The target is an HNH endonuclease from Clostridiaceae.

Target sequence: MAQRSLRPCKQRGCKNLTRDITGYCLEHIHIYEERKAQRNKHYDKRIRYNKDKKYTKFYHSKEWERLREDILKTYNGIDIYSYYIENKIVIANTVHHIEEIKDNWDKRLDVDNLFPLSDVTHNNIHSLYSKDKKETQRLLVELLERFIKQFGISPLP

Starting minibinder sequence: MKEFIKVYPRKFIFEFNGKDHDLLAYLFEYKDGSTYDYDLIIEVLDENPKEASELIEPIYEILENIMIAEVKNQQ

Predicted complex (target, then binder):
Amino acid sequence: MAQRSLRPCKQRGCKNLTRDITGYCLEHIHIYEERKAQRNKHYDKRIRYNKDKKYTKFYHSKEWERLREDILKTYNGIDIYSYYIENKIVIANTVHHIEEIKDNWDKRLDVDNLFPLSDVTHNNIHSLYSKDKKETQRLLVELLERFIKQFGISPLP
Amino acid sequence: MKEFIKVYPRKFIFEFNGKDHDLLAYLFEYKDGSTYDYDLIIEVLDENPKEASELIEPIYEILENIMIAEVKNQQ
């Protein structure tokens, strides 16, 4: 195994020599580790901010707003979950992504992935996702397919 | 000249502003020559006429569309 060349420690004012890949001597390797941890923390915050900005931009896009309105019209403006599960008419005011856009960005505009809900039911669905996400998603797909079939709804282009 | 064909009664529970309201809806079907025509009547069982009118306004078109679609899809 080839030995690394001997180099001065990277710490300002340090006269020690080191063969370590980081370039720091034993007295100052902790400084490298602290700086690395700080850069990783800053990088993680920056990555998260950019992802959140992407999702916020999508929800304010004209493309999304047009599709949201079309979905609500297609399903007669009602909360389909309340219709079947609670046997109630409740007016829909949001459109839920069955597979969330953070989990599957490519399905953000797929009509099969869009489910009309009231705000109250939407909050309840998030609770159900926390308990069993896959089962809740399967249920929503089944309810949507049932509604389409029961009311003879034409698919969106 | 419209000929009455059938009435389709249905019960709905309408949740509005956190309160449940019992609705009786009657879809009247008429034949007008070669086409069908529909008229919807909604009763709100537990409200006075003024409050009933305020409840019916936001959902009338919604219920009409739902009930007509059910009739046509069951054929």

All structures and outcomes below are computed predictions, untested by experiment.

Problem: Do the binder replacements R10Q and L63T together weaken or strengthen its predicted grip on the target?

Solution: They are predicted to weaken it. In the starting design, R10 on the binder's first strand hydrogen-bonds to target Y83, and L63 on its helix rests against target I89. The variant cannot be placed reliably on the target, and this pair alone does not show which replacement is responsible.

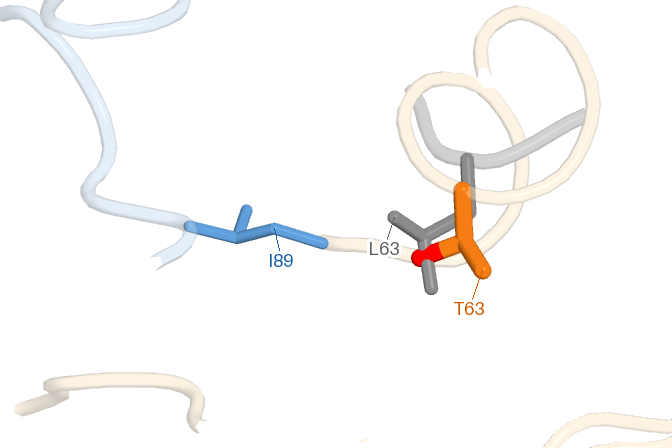
Binder replacement L63T is shown near target I89, with the old side chain gray, the new one orange and the target's residue blue. In every panel, a dashed line is a polar contact in that particular model; only those that persist from model to model count as bonds in the text.

Problem: Assess whether the variant with I13V and D20Y is likely to gain or lose affinity.

Solution: It is expected to lose a great deal. Binder I13 and D20 both lie against target K88, with D20 forming a salt bridge to it. Valine shortens one side chain and tyrosine removes the other's charge, so either could explain why no convincing complex emerges.

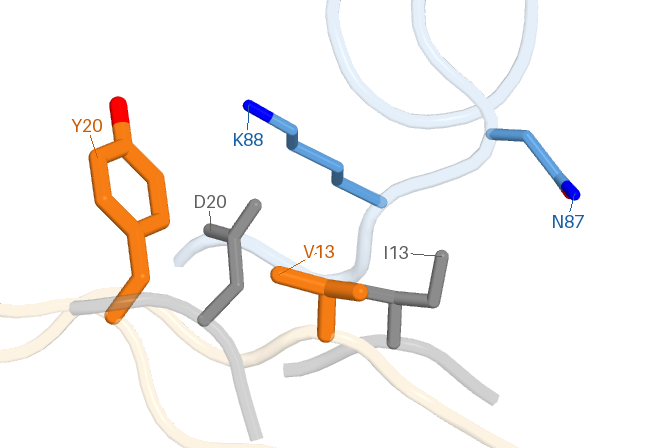
Binder replacements I13V and D20Y appear with target N87 and K88.

Problem: Predict the consequence of R10P with L63M for target engagement.

Solution: Much weaker engagement is predicted, and the binder's placement becomes uncertain. Proline lacks a backbone NH and may distort the first strand, while flexible methionine may fit target I89 less snugly than leucine does. Their effects cannot be separated here.

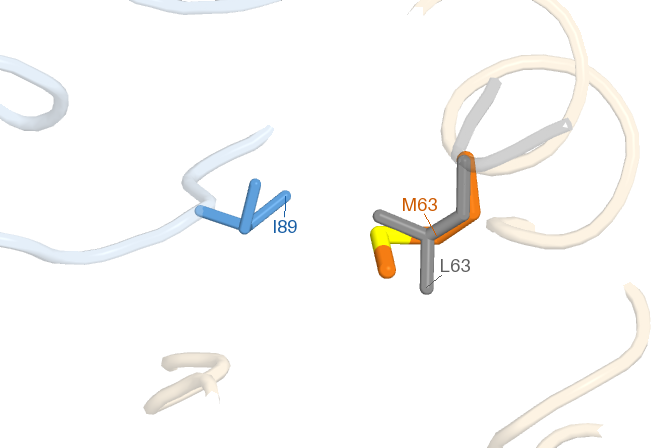
Binder replacement L63M appears with target I89.

Problem: Suppose F14L is introduced into the binder. What happens to its modelled binding?

Solution: Modelled binding weakens. F14, on the binder's first strand, spans target I89 and I91, whereas leucine reaches only I89. The broad ring seems better suited to covering both hydrophobic side chains.

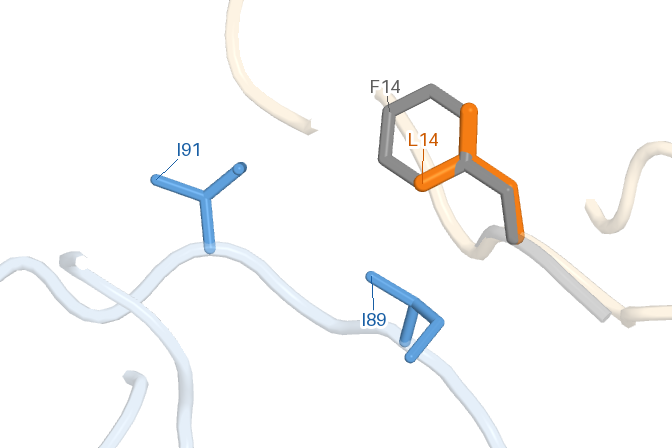
Binder replacement F14L appears with target I89 and I91.

Problem: Do E15R and I59L tighten or loosen the predicted grip?

Solution: The predicted grip loosens greatly. Binder E15 forms a salt bridge with target K88, despite lying near the like-charged target E86, and binder I59 contacts target I91. Arginine might suit E86 yet repel K88, but with no dependable structure and a second replacement present, the cause stays open.

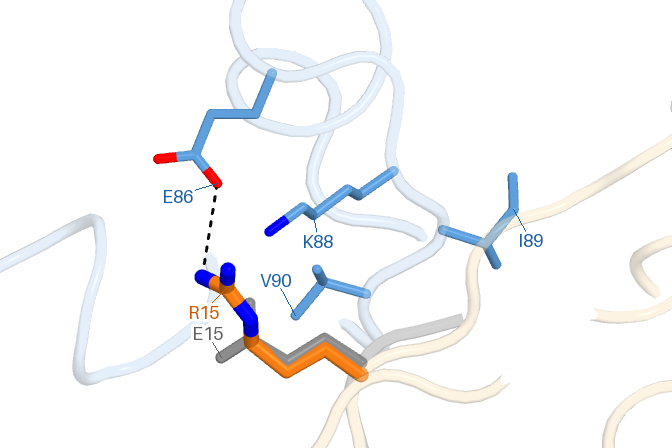
Binder replacement E15R appears with target E86, K88, I89 and V90.

Problem: Assess whether P58F with N65D is likely to raise or lower affinity.

Solution: Expected affinity falls sharply. On the binder's helix, P58 only grazes target I91, and N65 only grazes target N76. The variant adds bulk and negative charge and has no credible bound arrangement, a loss these faint contacts do not explain.

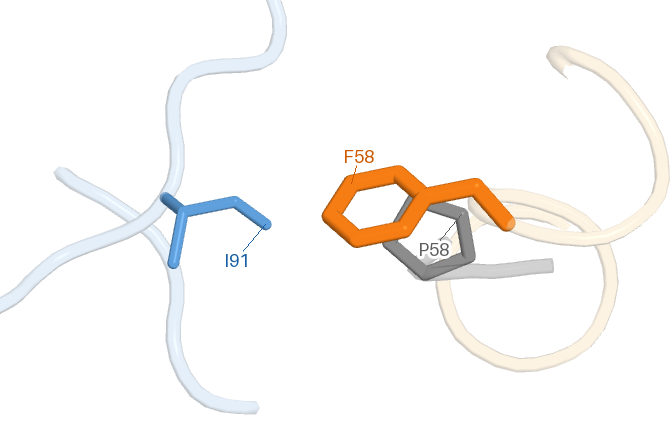
Binder replacement P58F appears with target I91.

Problem: Predict how I13A affects target engagement.

Solution: Engagement is predicted to be far weaker, with no trustworthy placement. Binder I13 lies against target K88 and shares a backbone hydrogen bond with target I89. Alanine has the same backbone groups, so the loss probably reflects its smaller nonpolar surface or its lower preference for strands.

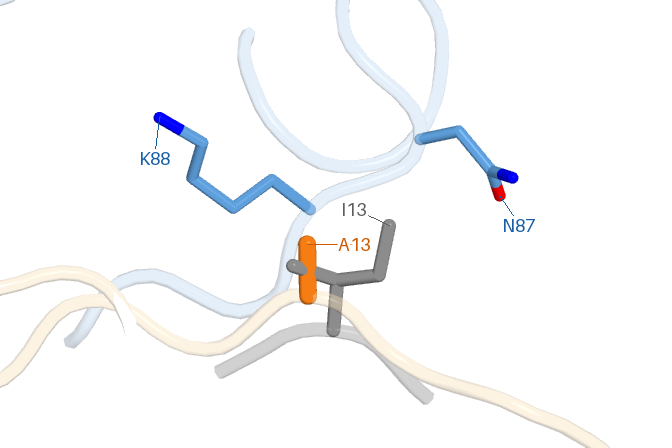
Binder replacement I13A appears with target N87 and K88.

Problem: Suppose R10P and F14Y are introduced together. What happens to binding?

Solution: It is expected to weaken greatly, and the bound structure is unresolved. Proline cannot make the hydrogen bond of binder R10 to target Y83 and may disturb the strand. Tyrosine adds a polar hydroxyl to a ring that covers hydrophobic target I89 and I91. Either replacement could contribute.

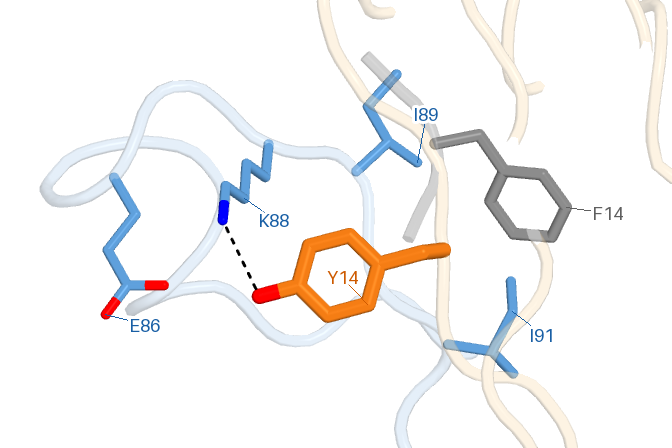
Binder replacement F14Y appears with target E86, K88, I89 and I91.

Problem: Does I13Q weaken or strengthen the binder's predicted grip?

Solution: It weakens the predicted grip severely, leaving no well-defined complex. Glutamine is longer than alanine yet also fares poorly, suggesting that length is not enough. Isoleucine's branched, nonpolar shape probably suits both the strand and the hydrocarbon stem of target K88.

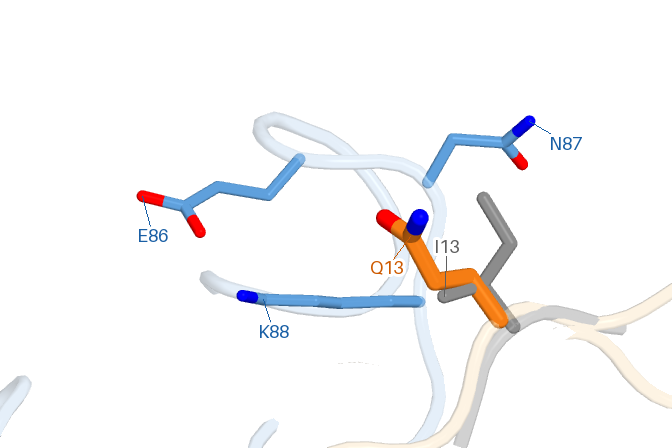
Binder replacement I13Q appears with target E86, N87 and K88.

Problem: Assess whether the variant with F12I and A69F is likely to gain or lose affinity.

Solution: A large loss is predicted. Binder F12 contacts target I89, and binder A69 sits against target F151. Removing the first ring may leave a gap, and adding the second may cause crowding, but the modelled complex is too uncertain to tell.

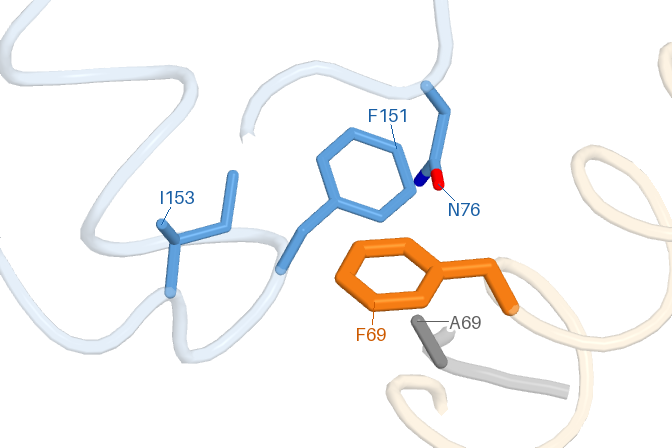
Binder replacement A69F appears with target N76, F151 and I153.

Problem: Predict the consequence of I62V with E70R for target engagement.

Solution: Weaker engagement is predicted. Binder V62 settles against target N76 and I78, which isoleucine only brushes, and binder F16 gains contact with target I91. However, binder E70 hydrogen-bonds to target Y83 and leans on target F151, while arginine holds no lasting contact. That loss may outweigh the gains, though neither replacement is isolated.

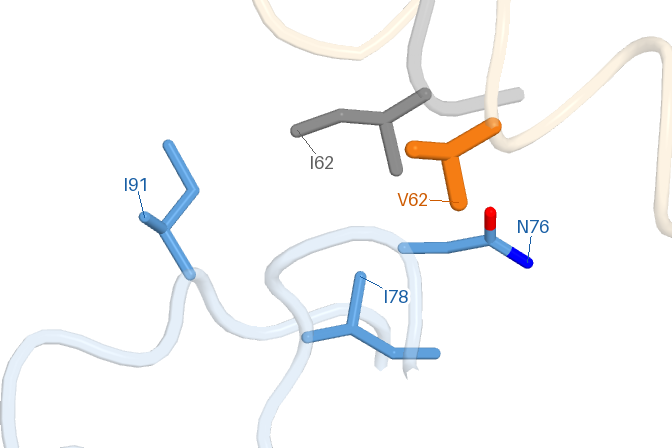
Binder replacement I62V appears with target N76, I78 and I91.

Problem: Suppose R10Q is introduced alone. What happens to binding?

Solution: Predicted binding improves greatly, and this variant succeeds the starting design as the running best. Binder Q10 gives up the hydrogen bond to target Y83 and has no stable target contact. Elsewhere, binder I59 gains contact with target I89, binder I66 meets target N76, and binder E70 hydrogen-bonds to target Q150. Removing the long, charged arginine may let the helix seat better. The result also points to L63T as the liability in the first variant, perhaps because small, polar threonine covers I89 poorly.

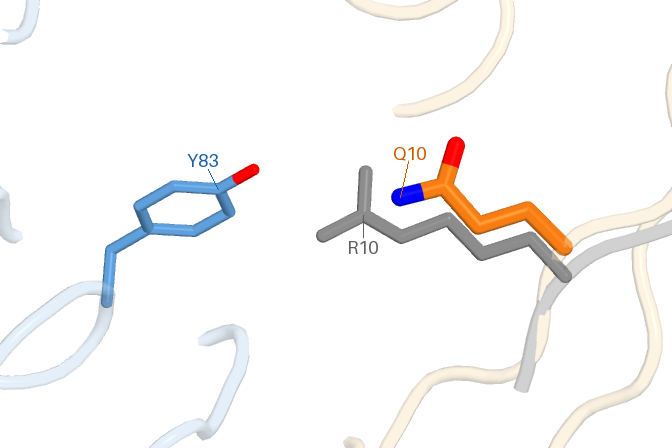
Binder replacement R10Q appears with target Y83.

Problem: With R10Q carried forward, do F16Y and A69G strengthen or weaken the predicted grip?

Solution: They are predicted to weaken it. Binder Y16 gains contact with target I91, but G69 only skims target F151, against which alanine rests. Binder E70 also switches its hydrogen bond from target Q150 to target Y83, and binder D20 and I66 lose their packing against target K88 and N76, respectively.

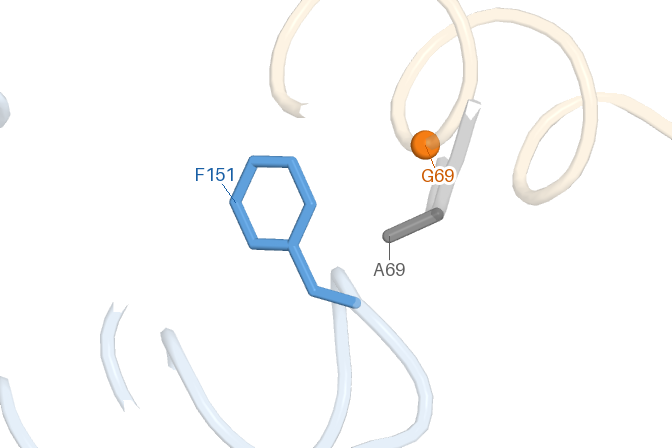
Binder replacement A69G appears with target F151.

Problem: Assess whether adding only A69G to the running best is likely to raise or lower affinity.

Solution: Expected affinity drops steeply. Contact with target F151 again fades, and binder E70 and N73 lose hydrogen bonds to target Q150 and the backbone of target K149, respectively. Alanine's methyl group probably both supports F151 and steadies the helix. The previous variant's milder loss suggests that F16Y partly compensates for glycine.

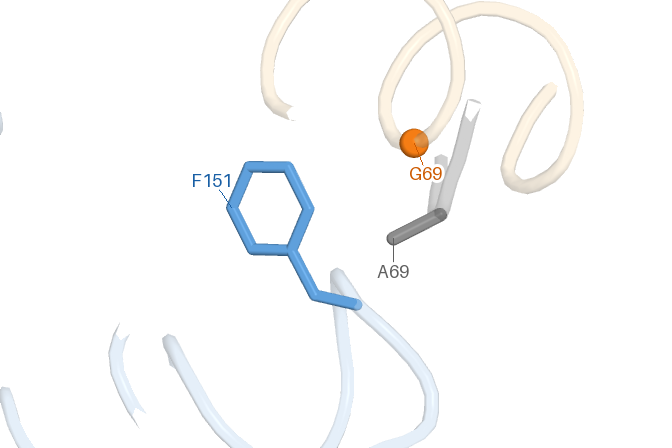
Binder replacement A69G is drawn beside target F151.

Problem: Predict how I13W with I62Q affects target engagement.

Solution: Far weaker engagement is predicted, with no reliable bound structure. In the running best, binder I13 contacts target K88, and binder I62 contacts target I78 and I91. Tryptophan may be too bulky for the first site, and glutamine too polar for the second.

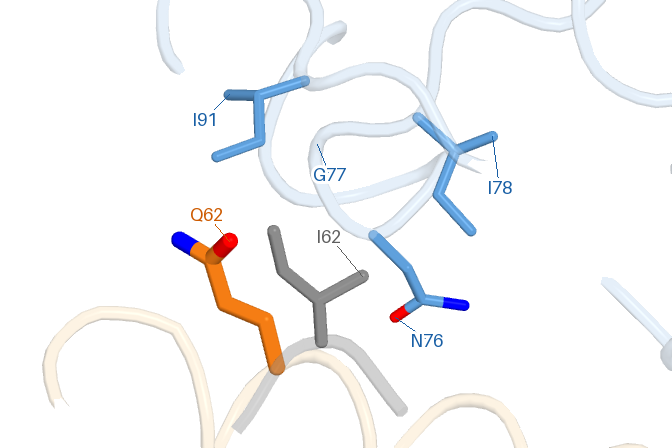
Binder replacement I62Q appears with target N76, G77, I78 and I91, with the variant laid onto the earlier design's pose.

Problem: Suppose F12I and D20E are introduced. What happens to binding?

Solution: It is predicted to weaken greatly, and the binder finds no clear position. Glutamate keeps the charge of binder D20, but its extra length may misalign the salt bridge to target K88. Isoleucine removes a ring from beside target I89. Neither can be blamed alone.

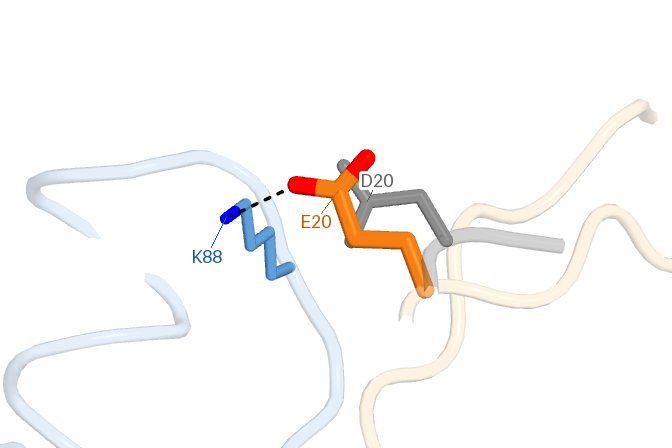
Binder replacement D20E appears with target K88.

Problem: Does E47D tighten or loosen the predicted grip?

Solution: Neither; the predicted grip is essentially unchanged. This binder position lies in a loop, where neither acid makes sustained contact with the target. The replacement is not carried forward.

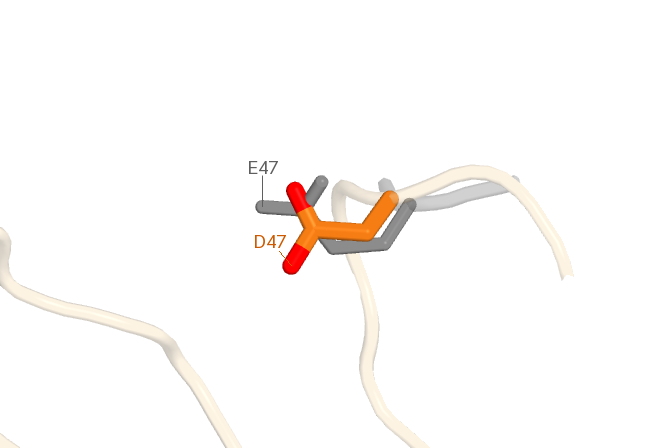
Binder replacement E47D appears with no target residue close enough to draw.

Problem: Assess whether the F12Y variant is likely to gain or lose affinity.

Solution: It is expected to lose heavily. Binder Y12 still touches target I89, but binder L63 loses that contact, binder I66 leaves target N76, and binder E70 trades target Q150 for target Y83. Accommodating the added hydroxyl may shift the helix.

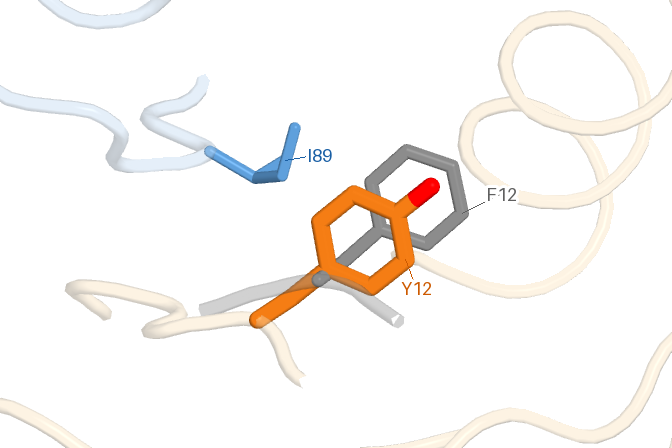
Binder replacement F12Y appears with target I89.

Problem: Predict the consequence of I41T with I66L for target engagement.

Solution: Stronger engagement is predicted, and both replacements join the running best. Binder L66 keeps contact with target I78 and F151 while exchanging polar target N76 for aromatic target F147, a plausible match for leucine. Position 41, on the binder's third strand, has no persistent target contact before or after. I66L is therefore the likelier contributor, but no variant isolates it.

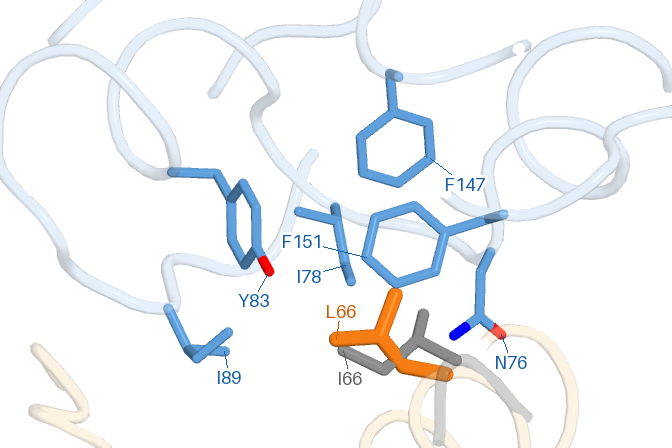
Binder replacement I66L appears with target N76, I78, Y83, I89, F147 and F151.

The best design overall carries R10Q, I41T and I66L, and is predicted to bind far better than the starting design, with a confidently modelled interface.

Final sequence: MKEFIKVYPQKFIFEFNGKDHDLLAYLFEYKDGSTYDYDLTIEVLDENPKEASELIEPIYEILENLMIAEVKNQQ

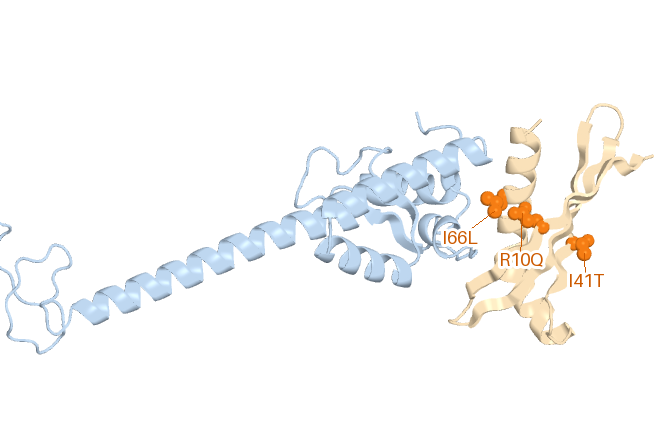
The whole final complex shows the target in pale blue and the binder in pale orange, with side chains that differ from the start as orange spheres.

The predictions favor a binder whose first strand forms backbone hydrogen bonds to target I89 through positions 13 and 15. On the binder's strands, they favor phenylalanines at 12 and 14 over the target's I89 and I91 patch, and isoleucine at 13 with acidic E15 and D20 around target K88. On the binder's helix, they favor nonpolar I59, I62, L63 and L66 across target I78, I89, I91, F147 and F151. Further along, binder A69 fits against target F151, while binder E70 and N73 hydrogen-bond around target K149 and Q150.

At binder position 10, glutamine is favored over arginine even though a hydrogen bond is lost. The clearest things to avoid in the binder are tyrosine at 12, alanine or glutamine at 13, leucine at 14, threonine at 63 and glycine at 69. Proline at 10, replacements of D20 and charge reversals at 15 or 70 also look unfavorable, though they are seen only alongside other replacements.